# Tuning a minibinder against the methyltransferase RsmD

The target was RsmD, a 16S rRNA (guanine(966)-N(2))-methyltransferase from Eubacteriales, and the starting design was a 67-residue helical minibinder. Nothing was measured at the bench: all structures and binding effects here were computed.

Target sequence: MRVISGSARGHKLKSPRGMATRPTSDRIKESLFNIIAAHVPGSYVLDLFAGTGALGIESLSRGAKFADFVEKNSSTARIISENLVHTKLSDRAKVHVCDWKDYINRRYNSTCKYDIIFMDPPYGKDFIVPVLKEIASKNMLNDDGMIIVERDNTDIIPDVIEDLDVMREQKYGRTVLTFIKKKIK

Starting design: HRPLTEEEEEENRKIYAIMEVLVAIMKRLISLKDKAREDGDDEAAERFARAFDATLQLYQYYQDLLK

The two are predicted to dock like this:
Amino acid sequence: MRVISGSARGHKLKSPRGMATRPTSDRIKESLFNIIAAHVPGSYVLDLFAGTGALGIESLSRGAKFADFVEKNSSTARIISENLVHTKLSDRAKVHVCDWKDYINRRYNSTCKYDIIFMDPPYGKDFIVPVLKEIASKNMLNDDGMIIVERDNTDIIPDVIEDLDVMREQKYGRTVLTFIKKKIK
Amino acid sequence: HRPLTEEEEEENRKIYAIMEVLVAIMKRLISLKDKAREDGDDEAAERFARAFDATLQLYQYYQDLLK
Repeated sequence: MRVISGSARGHKLKSPRGMATRPTSDRIKESLFNIIAAHVPGSYVLDLFAGTGALGIESLSRGAKFADFVEKNSSTARIISENLVHTKLSDRAKVHVCDWKDYINRRYNSTCKYDIIFMDPPYGKDFIVPVLKEIASKNMLNDDGMIIVERDNTDIIPDVIEDLDVMREQKYGRTVLTFIKKKIK
Repeated sequence: HRPLTEEEEEENRKIYAIMEVLVAIMKRLISLKDKAREDGDDEAAERFARAFDATLQLYQYYQDLLK
């Protein structure tokens, strides 16, 4: 996996030890960032199931203002921190080794909301809807912000969840990117 | 927010200087850890990983002090 564009373009990102690695397509990442290109500069980003941090790091490379990375597994979280050091993006990032729910509870009254939230929860475990409900109820998304959910095509997301609407989906075989925004008024 | 005072700006400059040193140390520790793993010296690699973790904690401490 490589950083595709921006200040860290071409840097190779470490991933978890070989056999534990989930394939991440540079094609999917390139397509995603073409869709959201206008939203990235100056943005506050949350990478909520960060893994190696590829999406948050790409955002920072392309001019995001700050990125929070949430990863429950401490070994995986160290890889994010190493990738941030290698890409020279550490000063605009913070890595939180905790569960997604603990992170949300910690931050819901913050004056700093997010413009972009990435979610890649475990497939087939019904995490997506509960996480979206917590983001909505804790008001973590700016009015013009968006949530991007990476999911298997067999996972089901309702078109409407609380004040969140599915705006767009992009299919890449079994992988679907679901773009979600806050309802206006 | 409000403009920073000259003292606050000077303090931030000192903090950034420390953070740069800590990043340089972390880069070296990653290199030493990876080399030790490659050589099969897992005890040394684990010591370097713990040193990285400690340095990262210190980096984040200083990062949180910025105005």

The binder's first helix laid Met26, Lys27 and Ile30 against the target's Val85, with Ile30 also reaching Glu82 and His86. Binder Lys33 and Asp34 formed salt bridges with target Glu82 and Lys14, respectively.

On the second helix, Phe52 covered the target's Arg78, Ser81 and Glu82, and Asp53 paired with Arg78. Further along, binder Tyr59 and Gln63 hydrogen-bonded to the target backbone between Ser90 and Ala93, and Asp64 paired with target Lys94.

## Mutant 1: Q60Y

The predicted interaction with the target benefited greatly from Q60Y. Gln60 had only grazed the target's strand residues Lys94 and Val95, whereas the tyrosine lay against Lys94 and hydrogen-bonded to the Val95 backbone. An aromatic ring can cover the hydrocarbon stem of a lysine, which may have helped. Binder Ala49 and Gln63 also picked up contacts with target Arg78 and Phe66, respectively. Q60Y was kept.

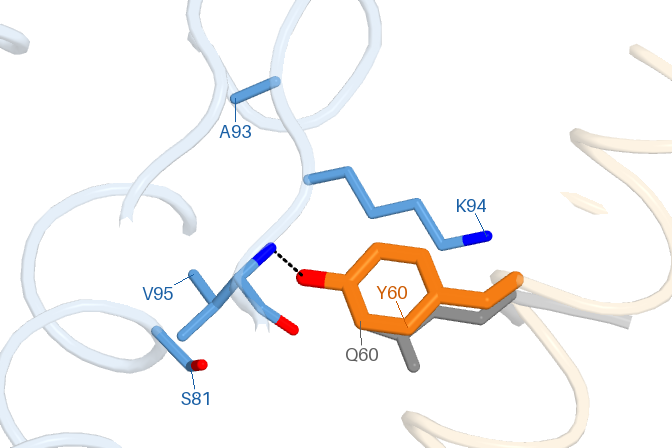
Q60Y beside target Ser81, Ala93, Lys94 and Val95, with the old side chain gray, the new one orange and target residues blue. Dashes in these pictures mark polar contacts in a single prediction; the description keeps to bonds found in a majority of the models.

## Mutant 2: F52Q and Q63M

In the model, this mutant seemed to bind far less strongly than the best design so far. The binder adopted another pose, with Gln52 on the target's Ala38 and Met63 on its Gly6 and Arg62. The mutations removed both the ring covering the target helix and the amide bonding to target Ala93. Either loss could have unseated the binder, and neither mutation was kept.

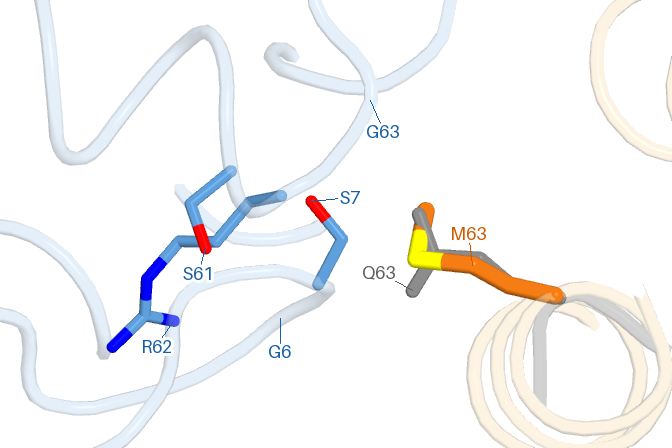
Q63M near target Gly6, Ser7, Ser61, Arg62 and Gly63, with the old binder superimposed on the new pose.

## Mutant 3: I30Y and A49W

Given I30Y and A49W, binding was expected to fall far short of the best design so far. No reliable pose emerged. Ile30 and Ala49 had both rested against the target helix, so large aromatic replacements may have crowded it, though their effects could not be separated.

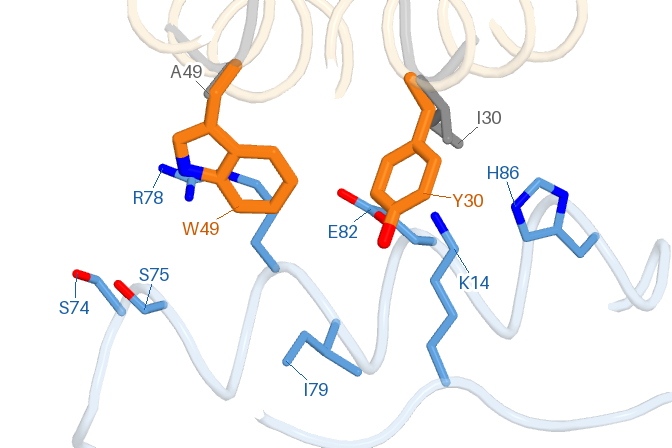
I30Y and A49W overlaid on the earlier pose, with target Lys14, Ser74, Ser75, Arg78, Ile79, Glu82 and His86.

## Mutant 4: A49V and Q63E

With A49V and Q63E, the modelled interaction suffered badly, and the binder could not be placed with confidence. Valine put a branched side chain where alanine had met target Arg78. Glutamate, unlike glutamine, normally cannot donate a side-chain hydrogen bond, which may have cost the link to the target's Ala93 backbone. Either mutation could have been responsible.

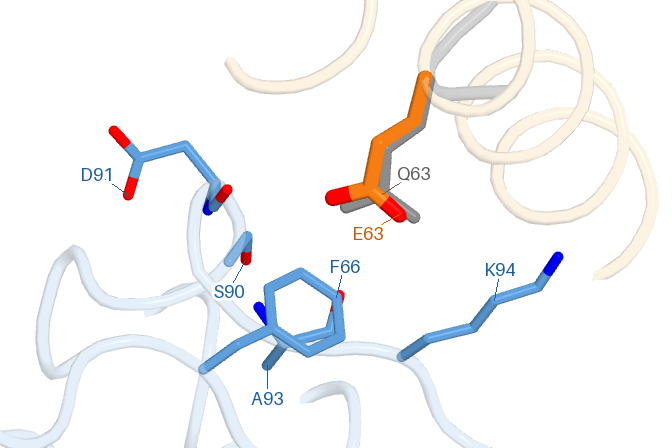
Q63E overlaid on the earlier pose, with target Phe66, Ser90, Asp91, Ala93 and Lys94.

## Mutant 5: I30L

The I30L mutant appeared, by prediction, to bind much more weakly than the best design so far. Its placement was uncertain. Leucine matches isoleucine in size and greasiness but branches one carbon further out, so the fit against target Glu82, Val85 and His86 probably depended on shape.

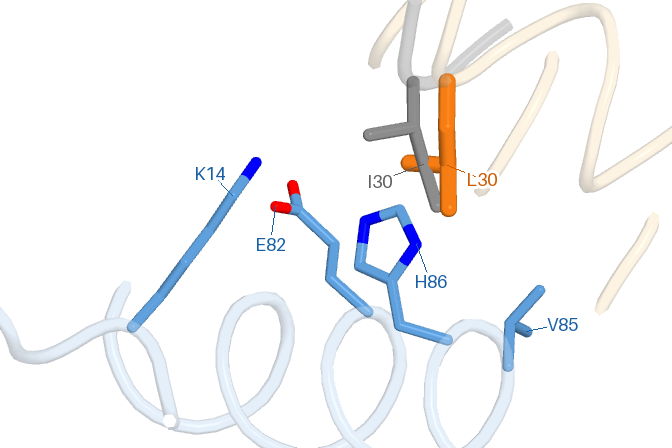
I30L with target Lys14, Glu82, Val85 and His86.

## Mutant 6: K14R and A49N

Given K14R and A49N, the mutant was expected to surpass the best design so far. Neither lysine nor arginine at binder position 14 touched the target consistently, and Asn49 sat against target Arg78 as alanine had. A small polar side chain is reasonable beside arginine, but the contacts did not explain the gain or show which mutation supplied it. Both were carried forward.

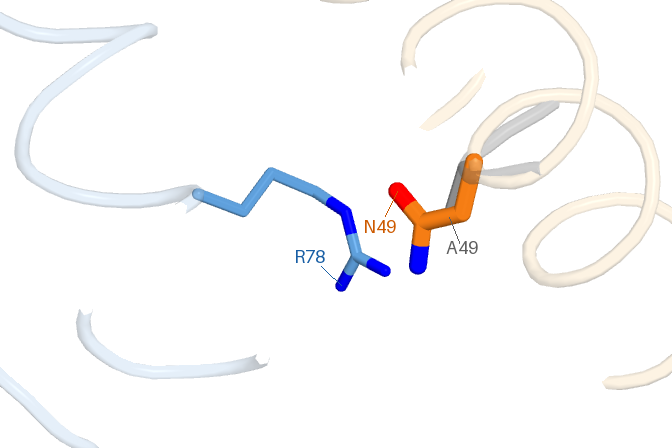
A49N beside target Arg78.

## Mutant 7: L56Q and Y60Q

The computed interaction suffered with L56Q and Y60Q. Leu56 had hardly reached the target's Ser81, while Gln56 packed and hydrogen-bonded there. Gln60 this time retained the tyrosine's contacts with target Lys94 and Val95, and binder Gln63 gained a bond to the target's Ser90 backbone. The extra hydrogen bonds were therefore not enough. Losing the ring's broad surface would fit mutant 1, but L56Q may also have contributed.

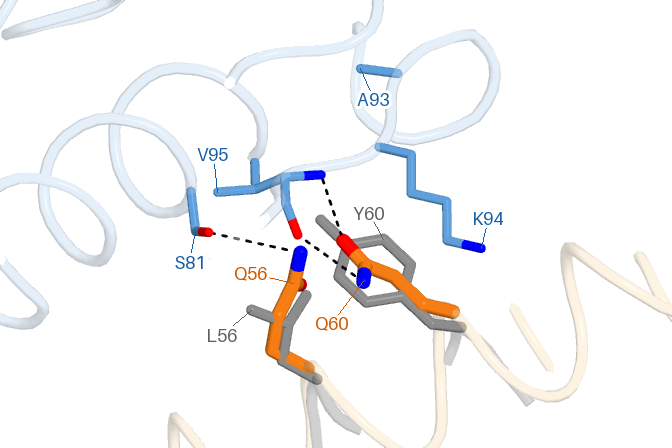
Y60Q and L56Q with target Ser81, Ala93, Lys94 and Val95.

## Mutant 8: D34E

The D34E mutant seemed to bind less strongly in the model than the best design so far. Glu34 preserved the salt bridge to target Lys14 and even avoided aspartate's close approach to the like-charged target Glu82. The contacts thus left the decline unexplained, although a longer, floppier side chain may cost more to hold in place.

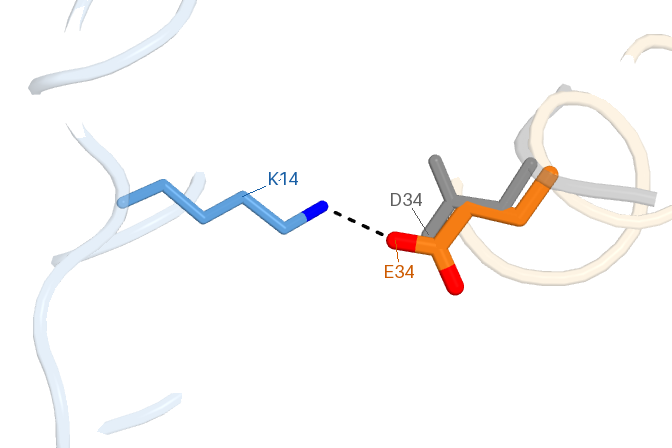
D34E beside target Lys14.

## Mutant 9: D64N

Given D64N, predicted binding fell well short of the best design so far. Asp64 had formed a salt bridge with target Lys94, which Asn64 merely brushed. Since the two side chains are nearly the same shape, the missing charge was the likely cause.

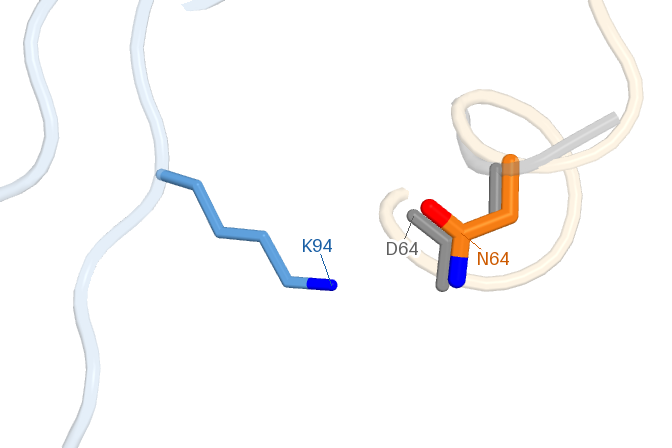
D64N beside target Lys94.

## Mutant 10: I30F and Y60F

The predicted interaction suffered heavily with I30F and Y60F, and no dependable pose was found. Phe30 put a bulky ring where isoleucine had fitted the target helix, while Phe60 lacked the hydroxyl available for bonding to target Val95. Position 30 had already proved sensitive, so this said little about Y60F alone.

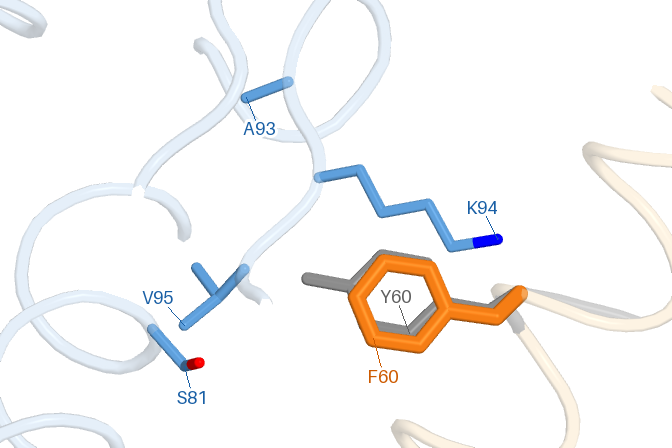
Y60F overlaid on the earlier pose, with target Ser81, Ala93, Lys94 and Val95.

## Mutant 11: I30S and Q63N

This mutant seemed, computationally, to bind far less strongly than the best design so far. Its pose was also unresolved. Serine removed most of the hydrophobic bulk facing target Val85, and asparagine shortened the side chain that had reached target Phe66 and Ala93. Both were plausible liabilities, but neither was isolated.

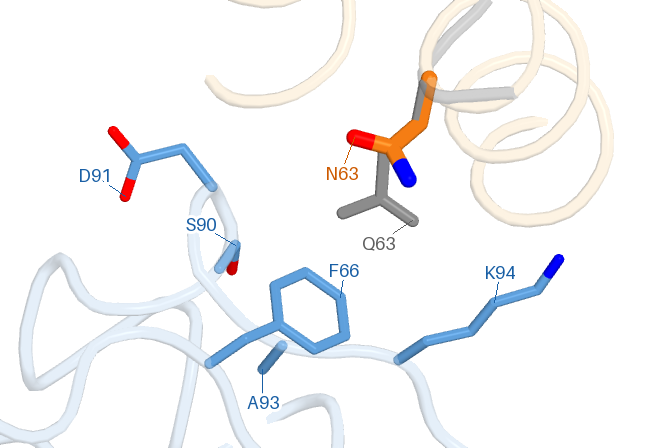
Q63N overlaid on the earlier pose, with target Phe66, Ser90, Asp91, Ala93 and Lys94.

## Mutant 12: K27Y

Given K27Y, the mutant was expected to fall short of the best design so far. Tyr27 kept lysine's contact with target Val85 and added His86, so the contacts offered no clear reason. The lost positive charge or flexibility may have mattered more than the added surface.

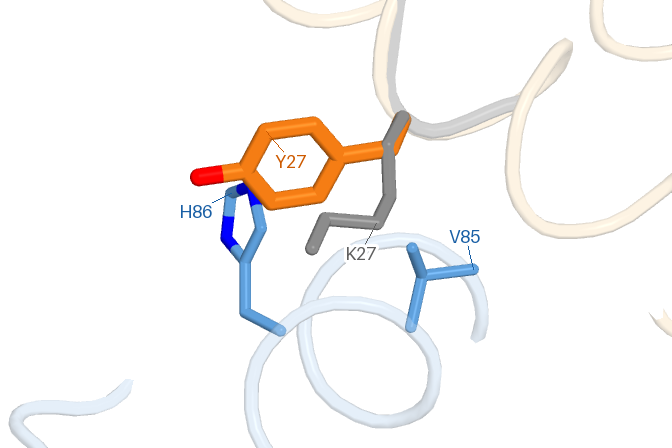
K27Y with target Val85 and His86.

## Mutant 13: I30L

The modelled interaction suffered badly when I30L was tried on the updated design. This time there was a pose to inspect: Leu30 touched target Glu82 and Val85 but lost His86. Nearby contacts shifted too, with binder Phe52 reaching Val85 and binder Arg37 approaching the like-charged target Arg17. This supported the inference that isoleucine's shape helped seat the helix.

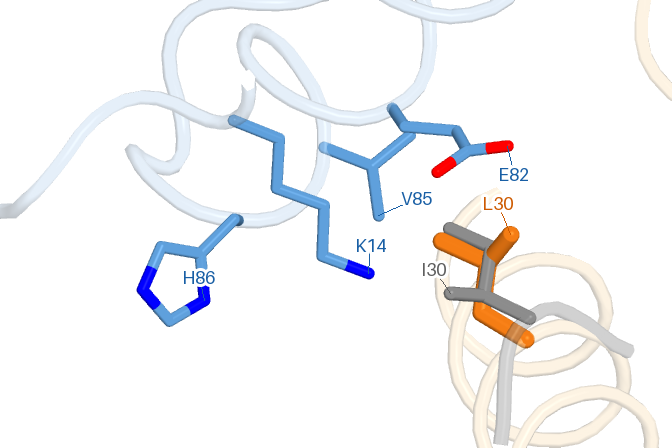
I30L alongside target Lys14, Glu82, Val85 and His86.

## Mutant 14: D64A

The D64A mutant appeared in the prediction to bind far more weakly than the best design so far. Ala64 lost the salt bridge to target Lys94 and made no lasting contact in its place. Together with D64N, this pointed to a need for negative charge here.

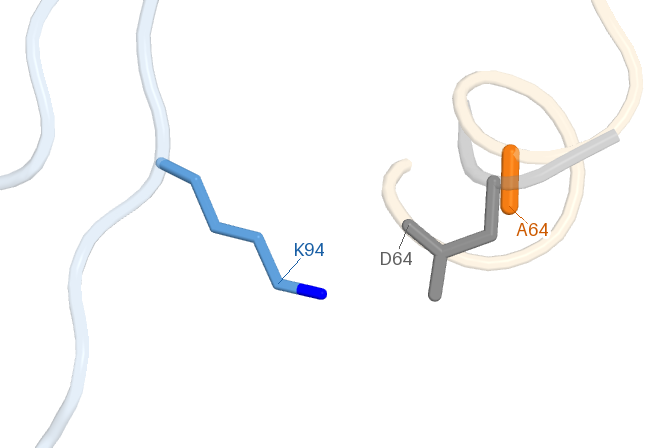
D64A beside target Lys94.

## Mutant 15: Y59F

Given Y59F, the mutant was expected to outdo the best design so far. Tyr59 had hydrogen-bonded to the backbone of the target's loop residues Ser90 and Asp91. Phe59 gave up those bonds but still rested on Ser90. Perhaps the bonds had not repaid the cost of stripping water from the hydroxyl. Y59F was kept.

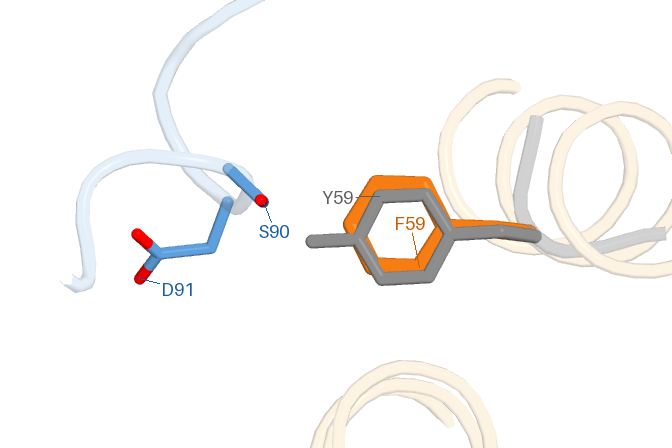
Y59F with target Ser90 and Asp91.

## The final design

Mutant 15 was the best overall, carrying K14R, A49N, Y59F and Q60Y. It had a confidently modelled interface and was predicted to bind far better than the starting design.

Final sequence: HRPLTEEEEEENRRIYAIMEVLVAIMKRLISLKDKAREDGDDEAAERFNRAFDATLQLFYYYQDLLK

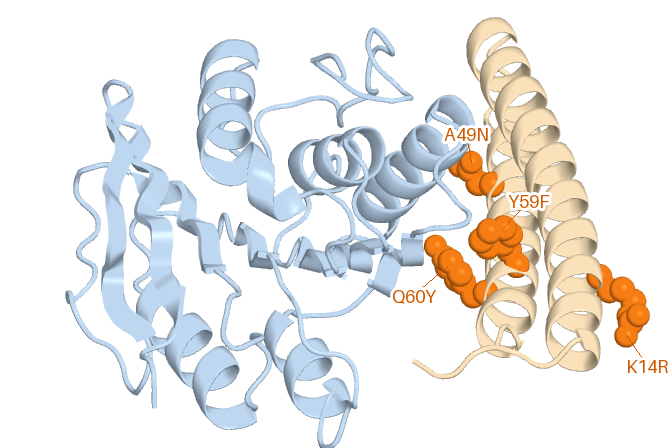
The final complex, with the target pale blue, the binder pale orange and side chains that differ from the start as orange spheres.

## What this target wants from a binder

Against the target helix, the predictions favored the binder's Ile30 on Glu82, Val85 and His86, supported by Met26 and Lys27 on Val85. Binder Phe52 and Asp53 stayed on Arg78, and Asn49 was accommodated beside it. Aspartate was preferred to glutamate at position 34, opposite target Lys14.

Along the target's loop and strands, the predictions favored phenylalanine at binder position 59, tyrosine at 60 and negatively charged aspartate at 64, the last two engaging Lys94. Phe52 and Gln63 looked worth preserving, although they were only changed alongside other residues.

The predictions argued against neutralizing Asp64, putting tyrosine at 27, or replacing Ile30, even with leucine. Extra contacts or hydrogen bonds alone were no guarantee of better predicted binding.